A lysine stands at the edge of a small hydrophobic patch on large ribosomal subunit protein uL14 from Alphaproteobacteria, offering a binder both a charged tip and a long hydrocarbon stem. Our binder is a nanobody of 112 residues, and each chain is numbered sequentially. All the structures and binding outcomes here come from computation, not from measurement.

The target: MIQMQTRLNVADNTGAKNVMCIKVLGGAGRRFAVPGDVIVVSVKSALPKTKGAKVKKGAVHKALVVRSAKGLKRNDGSLIAFSENAAILLKADGEPLGTRIFGPVPKELRQGYMKVVSLAPEVY

The starting nanobody: EVQLVESGGGLVQAGGSLRLSCVASGINISRDAMAWYRQPPGNERDWVATIVGSRLFYADSVKGRFTVSRDNAKNTLYLQMNSLEPEDTATYYCWDIDNNIWGQGTLVTVSS

That lysine is the target's Lys23, and the patch includes its Ile22, Val40 and Val60, with Lys62 nearby. Every replacement is in the binder, and each trial is compared with the current lead, initially the starting nanobody.

## Trial 1: positions 52, 57 and 97

What happens if we change valine 52 to tyrosine, phenylalanine 57 to tryptophan and isoleucine 97 to methionine? Val52 rests on the target's Ile22 and Lys23, Phe57 on Ile22 and Val60, and Ile97 on Lys62, with a backbone hydrogen bond.

Predicted binding is much stronger, and this becomes the current lead. All three positions keep their partners and Met97 also reaches the target's Val40, although the binder's Arg55 loosens from Ile22. Fuller hydrophobic coverage probably helps, but no single replacement can take the credit.

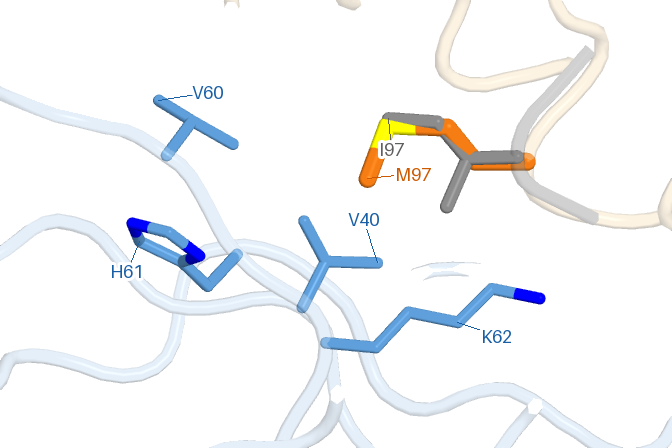
Isoleucine 97 to methionine beside the target's Val40, Val60 and Lys62, with the old side chain gray, the new one orange and target residues blue. Throughout, dashed lines are the polar contacts of just the one model drawn; only those that persist from model to model count as bonds in the text.

## Trial 2: position 95

Trp95 lies against the target's Lys62 and Ala92. What does changing tryptophan 95 to lysine do?

Predicted affinity decreases. The nanobody adopts a different pose, with Lys95 merely brushing the target's Pro121. Presumably a broad ring suits the stem of Lys62 better than another positive charge does.

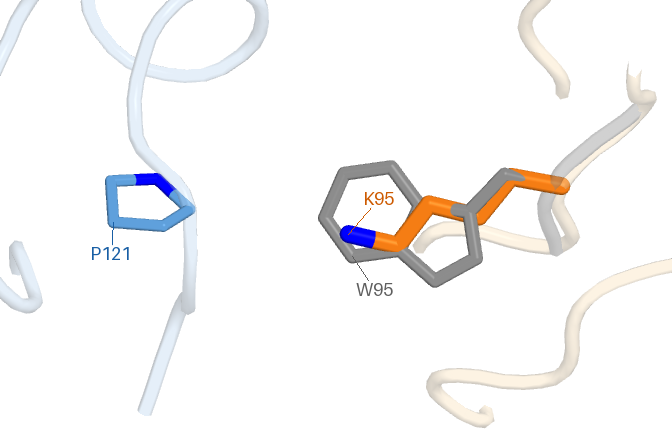
Tryptophan 95 to lysine near the target's Pro121, with the old binder superimposed on the new pose.

## Trial 3: positions 33, 98 and 100

How about alanine 33 to arginine, aspartate 98 to serine and asparagine 100 to isoleucine? Ala33 grazes the target's Lys23, Asp98 packs and forms a salt bridge with it, and Asn100 skims Lys62 and Ala92.

The modelled interaction gets far weaker, and no reliable pose emerges. Adding a positive charge near Lys23 while removing a negative one is a plausible cause.

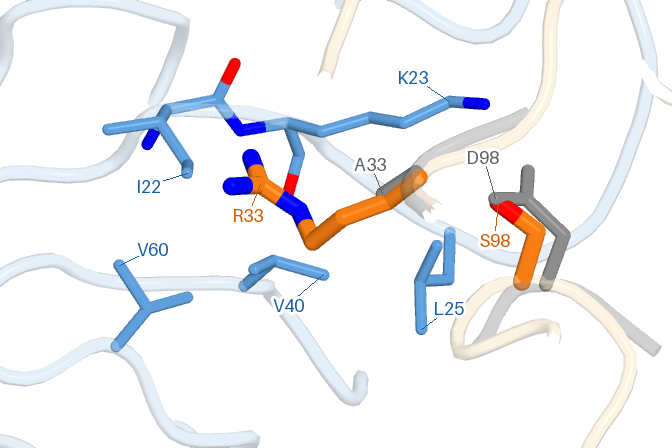
Aspartate 98 to serine and alanine 33 to arginine, overlaid on the earlier pose near the target's Lys23, Leu25 and Val40.

## Trial 4: positions 57, 95 and 100

Trp57 covers the target's Ile22 and Val60, Trp95 meets Lys62 and Ala92, and Asn100 lightly touches that same pair. What follows from tryptophan 57 to glutamate, tryptophan 95 to glutamate and asparagine 100 to arginine?

The set is predicted to be very harmful. Glu95 forms a salt bridge with Lys62, but Glu57 keeps only Val60, and Arg100 grazes the target's Val38. The pose shifts, and the binder's Arg31 and Met97 lose their backbone hydrogen bonds. A charge pair apparently cannot repay so much lost packing.

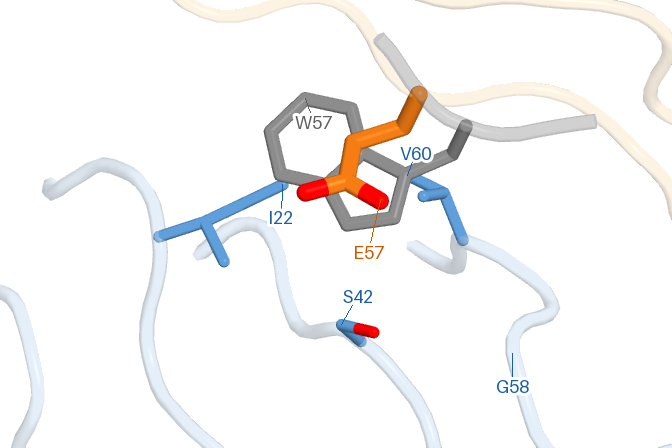
Tryptophan 57 to glutamate beside the target's Ile22 and Val60.

## Trial 5: positions 32 and 50

Asp32 only brushes the target's Lys23, while Thr50 sits on Val60. Where do aspartate 32 to glutamate and threonine 50 to glutamate take us?

Predicted binding is much weaker, with no dependable pose. Glu50 is the likelier cause, since burying a carboxylate against valine strips away water without supplying a partner.

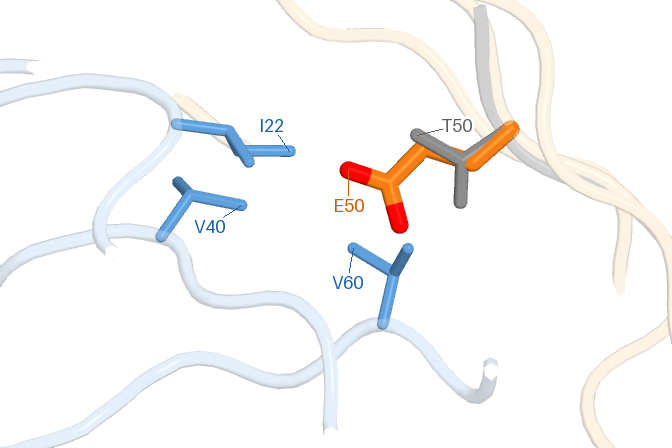
Threonine 50 to glutamate, overlaid on the earlier pose near the target's Ile22, Val40 and Val60.

## Trial 6: positions 33 and 55

What of alanine 33 to glutamate with arginine 55 to glycine? Both old residues make glancing contacts, Ala33 with the target's Lys23 and Arg55 with Met4, Met20 and Ile22.

Predicted affinity decreases sharply, and the complex has no convincing arrangement. Glutamate may fit poorly despite the nearby lysine, or glycine may loosen the CDR2 loop.

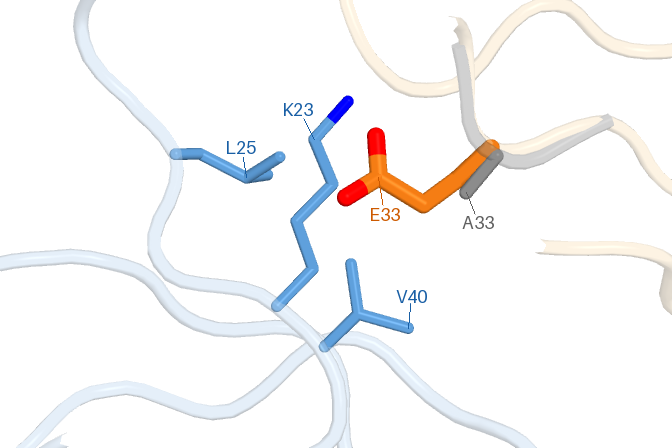
Alanine 33 to glutamate, overlaid on the earlier pose near the target's Lys23, Leu25 and Val40.

## Trial 7: position 57

Trp57 spans the target's Ile22 and Val60. How does tryptophan 57 to methionine fare?

This one replacement makes the modelled interaction far weaker. Met57 touches the same residues, and the binder's Tyr37 even gains a hydrogen bond to Val60's backbone, so the contacts alone do not explain it. A broad, rigid ring may cover this patch better than a flexible chain.

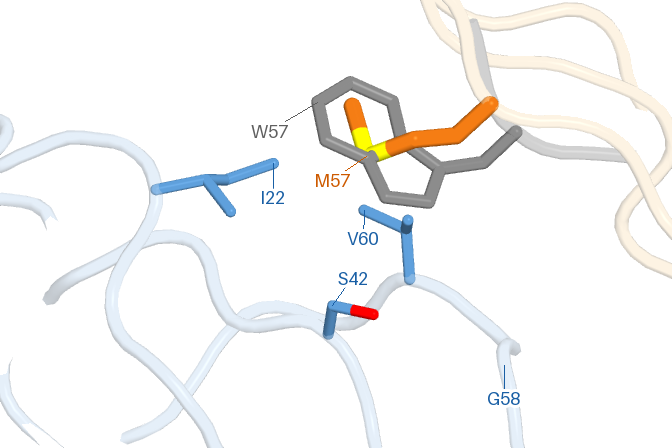
Tryptophan 57 to methionine beside the target's Ile22, Ser42 and Val60.

## Trial 8: positions 31, 32 and 52

Arg31 hydrogen-bonds through its backbone to the target's Lys23, Asp32 grazes that lysine, and Tyr52 leans on it and Ile22. What comes of arginine 31 to tyrosine, aspartate 32 to glutamine and tyrosine 52 to histidine?

Predicted binding is about the same, so the current lead stays. Tyr31 keeps the backbone bond, which needs no particular side chain, and Gln32 remains peripheral. His52 holds Lys23 but loses Ile22, while the binder's Asp98 picks up the target's Leu25.

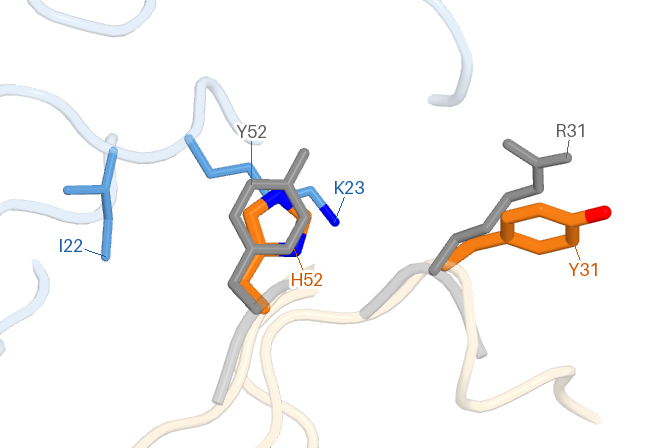
Tyrosine 52 to histidine and arginine 31 to tyrosine beside the target's Ile22 and Lys23.

## Trial 9: positions 50, 55 and 97

What if we combine threonine 50 to isoleucine, arginine 55 to phenylalanine and methionine 97 to tryptophan? Thr50 contacts the target's Val60, Arg55 skims Met4, Met20 and Ile22, and Met97 lies on Val40 and Lys62.

Predicted affinity falls steeply, leaving no trustworthy pose. Hydrophobic side chains still have to fit, and tryptophan may be too bulky for methionine's place.

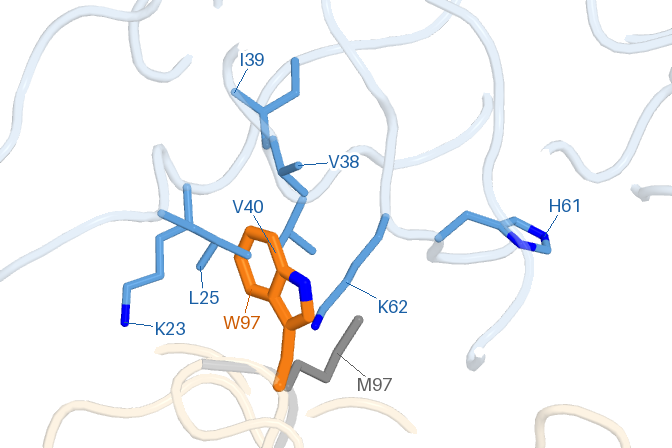
Methionine 97 to tryptophan, overlaid on the earlier pose near the target's Val40 and Lys62.

## Trial 10: positions 31 and 33

Arg31 has its backbone bond to the target's Lys23, which Ala33 just reaches. What do arginine 31 to asparagine and alanine 33 to proline bring?

The pair is predicted to be helpful and gives us a new current lead. Asn31 loses the bond and the binder's Trp47 leaves the target's Gly58, but Pro33 settles against Lys23. The binder's Asp98 gains packing on Leu25 and hydrogen bonds to the backbone of Gly26 and Gly27. Proline may add snug contact while stiffening CDR1, though it is not tested alone.

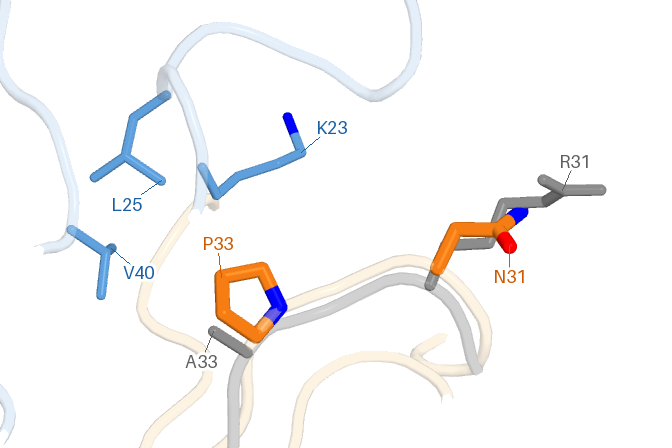
Alanine 33 to proline and arginine 31 to asparagine near the target's Lys23, Leu25 and Val40.

## Trial 11: position 100

Asn100 only skims the target's Lys62. What is the effect of asparagine 100 to aspartate?

Predicted affinity is essentially unchanged, and the replacement is not kept. Asp100 does form a salt bridge with Lys62, but the attraction may merely offset the cost of drawing both charges away from water.

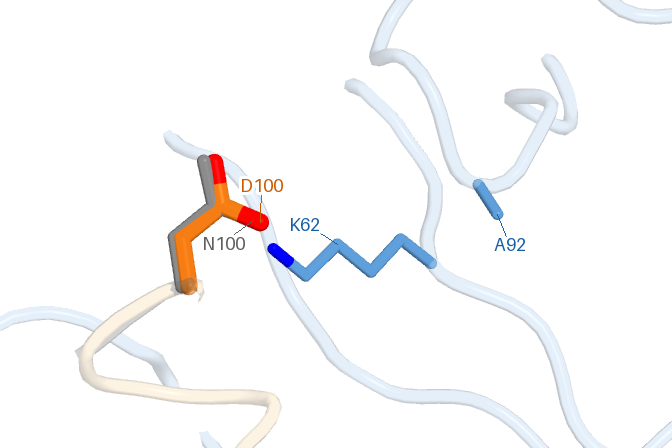
Asparagine 100 to aspartate beside the target's Lys62 and Ala92.

## Trial 12: positions 52 and 98

Tyr52 rests on the target's Ile22 and Lys23, while Asp98 pairs with Lys23 and holds the Leu25 to Gly27 loop. How do tyrosine 52 to leucine and aspartate 98 to glutamate compare?

They are predicted to be harmless, but the current lead stands. Leu52 retains only Lys23. Glu98 gives up the salt bridge yet keeps the loop contacts, suggesting that those matter more.

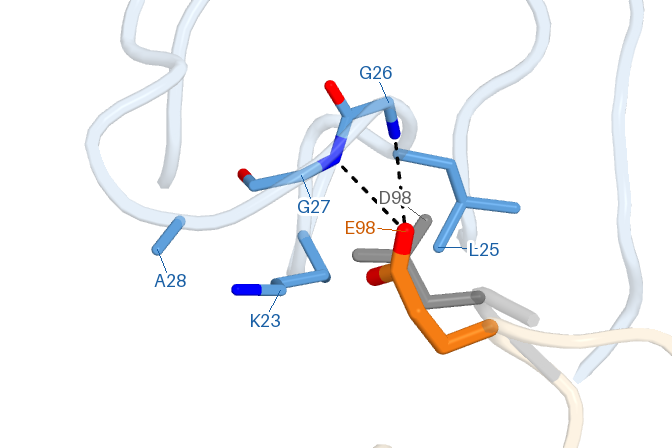
Aspartate 98 to glutamate beside the target's Lys23, Leu25, Gly26 and Gly27.

## Trial 13: positions 30, 55 and 100

What about serine 30 to phenylalanine, arginine 55 to methionine and asparagine 100 to aspartate? Ser30 has no lasting target contact, Arg55 brushes the target's Met4 and Ile22, and Asn100 brushes Lys62.

The modelled interaction holds about level, and nothing is carried forward. Phe30 stays clear, Met55 packs against Met4, Asp100 pairs with Lys62, and the binder's Trp57 adds the target's Ser42. Extra contacts at the rim seem to be worth little.

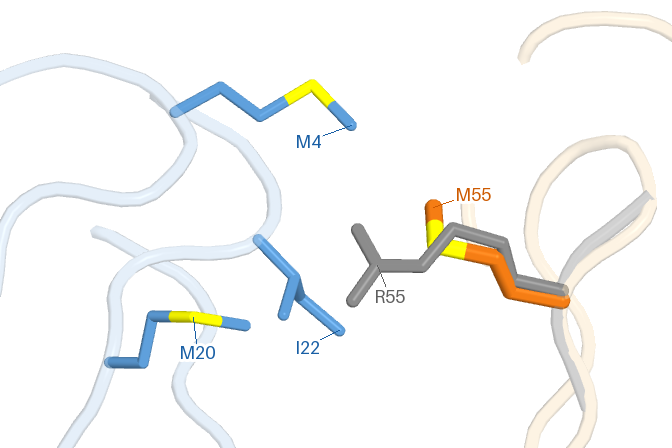
Arginine 55 to methionine near the target's Met4, Met20 and Ile22.

## Trial 14: positions 55, 57 and 97

Arg55 grazes the target's Met4 and Ile22, Trp57 covers Ile22 and Val60, and Met97 meets Val40 and bonds to Lys62 through its backbone. What results from arginine 55 to methionine, tryptophan 57 to tyrosine and methionine 97 to proline?

Predicted binding is far weaker, without a credible pose. Met55 was just tolerated, so suspicion falls on the smaller ring at 57 and on proline, which constrains the backbone and cannot donate a hydrogen bond.

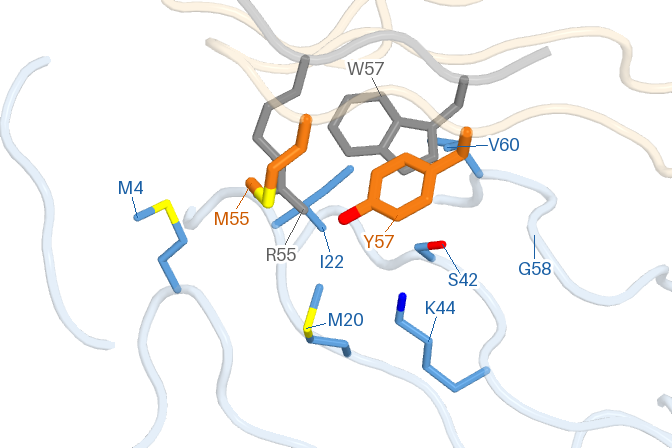
Tryptophan 57 to tyrosine and arginine 55 to methionine near the target's Met4, Ile22 and Val60.

## Trial 15: positions 33 and 55

Pro33 presses on the target's Lys23, and Arg55 skims Met4 and Ile22. What do we get from proline 33 to isoleucine and arginine 55 to isoleucine?

Predicted affinity decreases. Ile55 just reaches Met4, while Ile33 contacts Ile22, Lys23 and Val40. The binder's Tyr52, however, loses Ile22, and Asp98 trades Leu25 and its Gly26 bond for packing on Lys23. The larger residue at 33 may displace its neighbours.

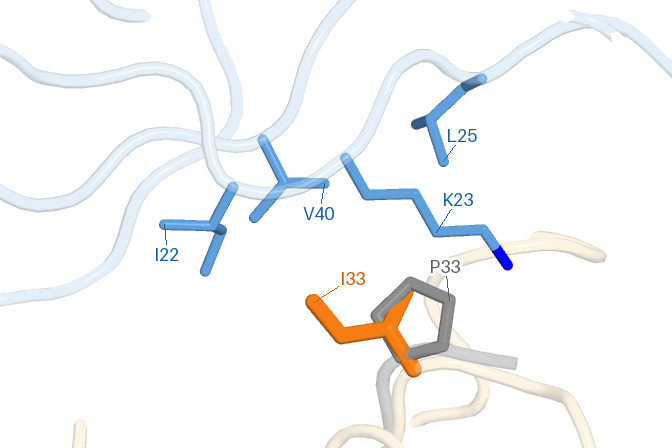
Proline 33 to isoleucine beside the target's Ile22, Lys23 and Val40.

## Trial 16: positions 55, 95 and 98

How does the complex respond to arginine 55 to leucine, tryptophan 95 to phenylalanine and aspartate 98 to asparagine? Arg55 brushes the target's Met4 and Ile22, Trp95 spans Lys62 and Ala92, and Asp98 engages Lys23 and the Leu25 to Gly27 loop.

The modelled interaction gets weaker, even though the binder's Asn100 gains a hydrogen bond to Lys62. Leu55 grazes Met4, Phe95 keeps only Ala92, and Asn98 only Leu25. The smaller ring and the missing carboxylate may both contribute.

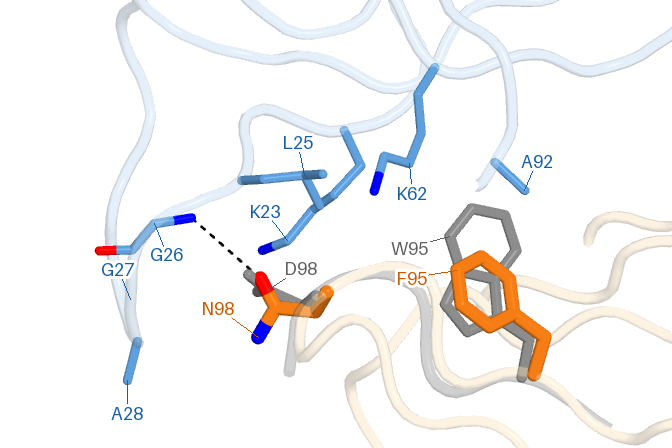
Aspartate 98 to asparagine and tryptophan 95 to phenylalanine near the target's Lys23, Gly26, Gly27, Lys62 and Ala92.

## Trial 17: positions 33 and 52

Pro33 and Tyr52 both lie against the target's Lys23, and Tyr52 also meets Ile22. What happens with proline 33 to glycine and tyrosine 52 to histidine?

The pair is predicted to be very harmful, and no pose is reliable. His52 was tolerated in trial 8, which points toward glycine and its loss of both packing and rigidity.

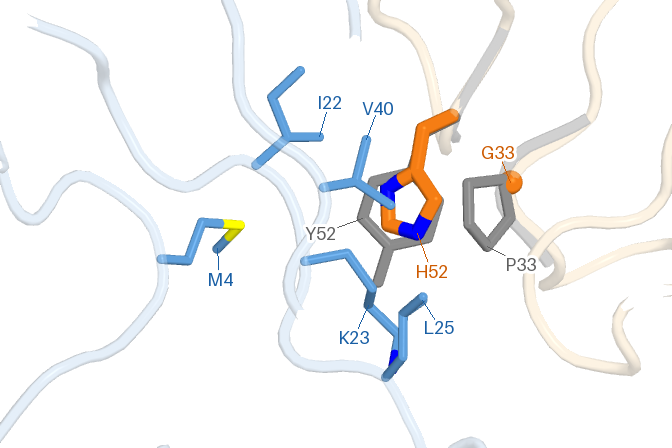
Tyrosine 52 to histidine and proline 33 to glycine, overlaid on the earlier pose near the target's Ile22 and Lys23.

## Trial 18: position 33

With Pro33 seated on the target's Lys23, what does proline 33 to arginine do alone?

Predicted binding is much weaker, and the pose becomes uncertain. Arg33 could therefore account for trial 3 by itself. Glutamate also fared poorly here, albeit in company, so limited room may matter as much as charge repulsion.

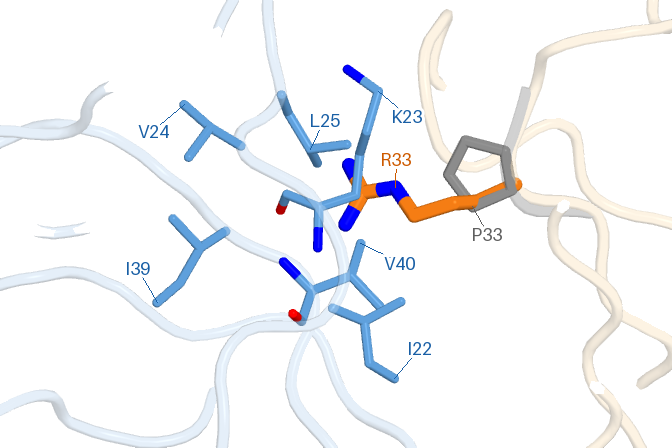
Proline 33 to arginine, overlaid on the earlier pose near the target's Lys23, Leu25 and Val40.

## Trial 19: position 56

Leu56 makes no persistent contact with the target. What comes of leucine 56 to valine?

Predicted affinity increases, and this becomes the current lead. Val56 also stays off the target, so contacts offer no explanation. Its branched side chain might steady the strand carrying the binder's Trp57.

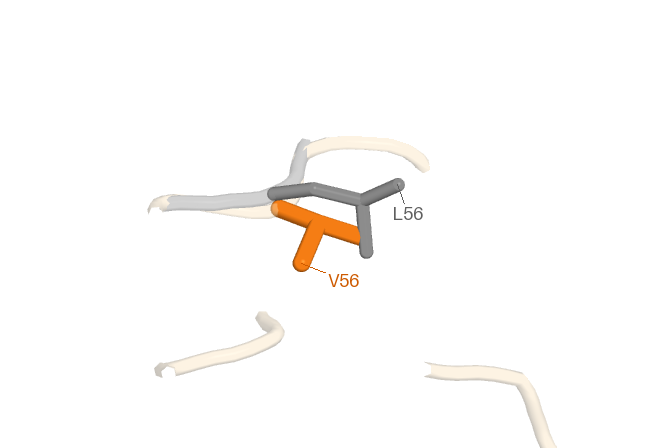
Leucine 56 to valine, with no target residue close enough to draw.

## What this target wants

The best design combines the replacements from trials 1, 10 and 19. Its modelled interface is confident, and its predicted binding is far stronger than that of the starting nanobody.

Its sequence: EVQLVESGGGLVQAGGSLRLSCVASGINISNDPMAWYRQPPGNERDWVATIYGSRVWYADSVKGRFTVSRDNAKNTLYLQMNSLEPEDTATYYCWDMDNNIWGQGTLVTVSS

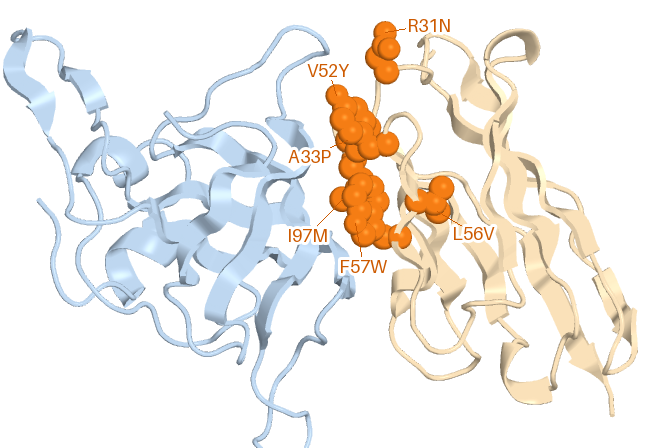
The final complex, with the target pale blue, the binder pale orange and side chains that differ from the start as orange spheres.

The predictions favor close hydrophobic packing, led by the binder's Trp57 over the target's Ile22 and Val60 and its Trp95 against Lys62 and Ala92. They favor a flexible methionine at binder position 97, reaching Val40 while its backbone bonds to Lys62, and a compact proline at 33 against Lys23 and Val40. Position 98 seems to need a carboxylate for the backbone of the target's Gly26 and Gly27, more than for a salt bridge, which the final model lacks.

In the binder's supporting positions, Trp47 and Thr50 rest on the target's Val60, Trp102 rests on Ala92, and valine is preferred to leucine at 56. Position 52 accepts several side chains that can lie along the target's Lys23, and positions 30, 31, 32, 55 and 100 allow some variation.

The predictions argue against giving up either tryptophan at 57 or 95, and against arginine at 33. Less certainly, since these came in combinations, they disfavor glycine, glutamate or isoleucine at 33, glutamate at 50, and tryptophan or proline at 97. Although the site displays lysines, added salt bridges bring no predicted gain here, and the models favor packing against the lysines instead.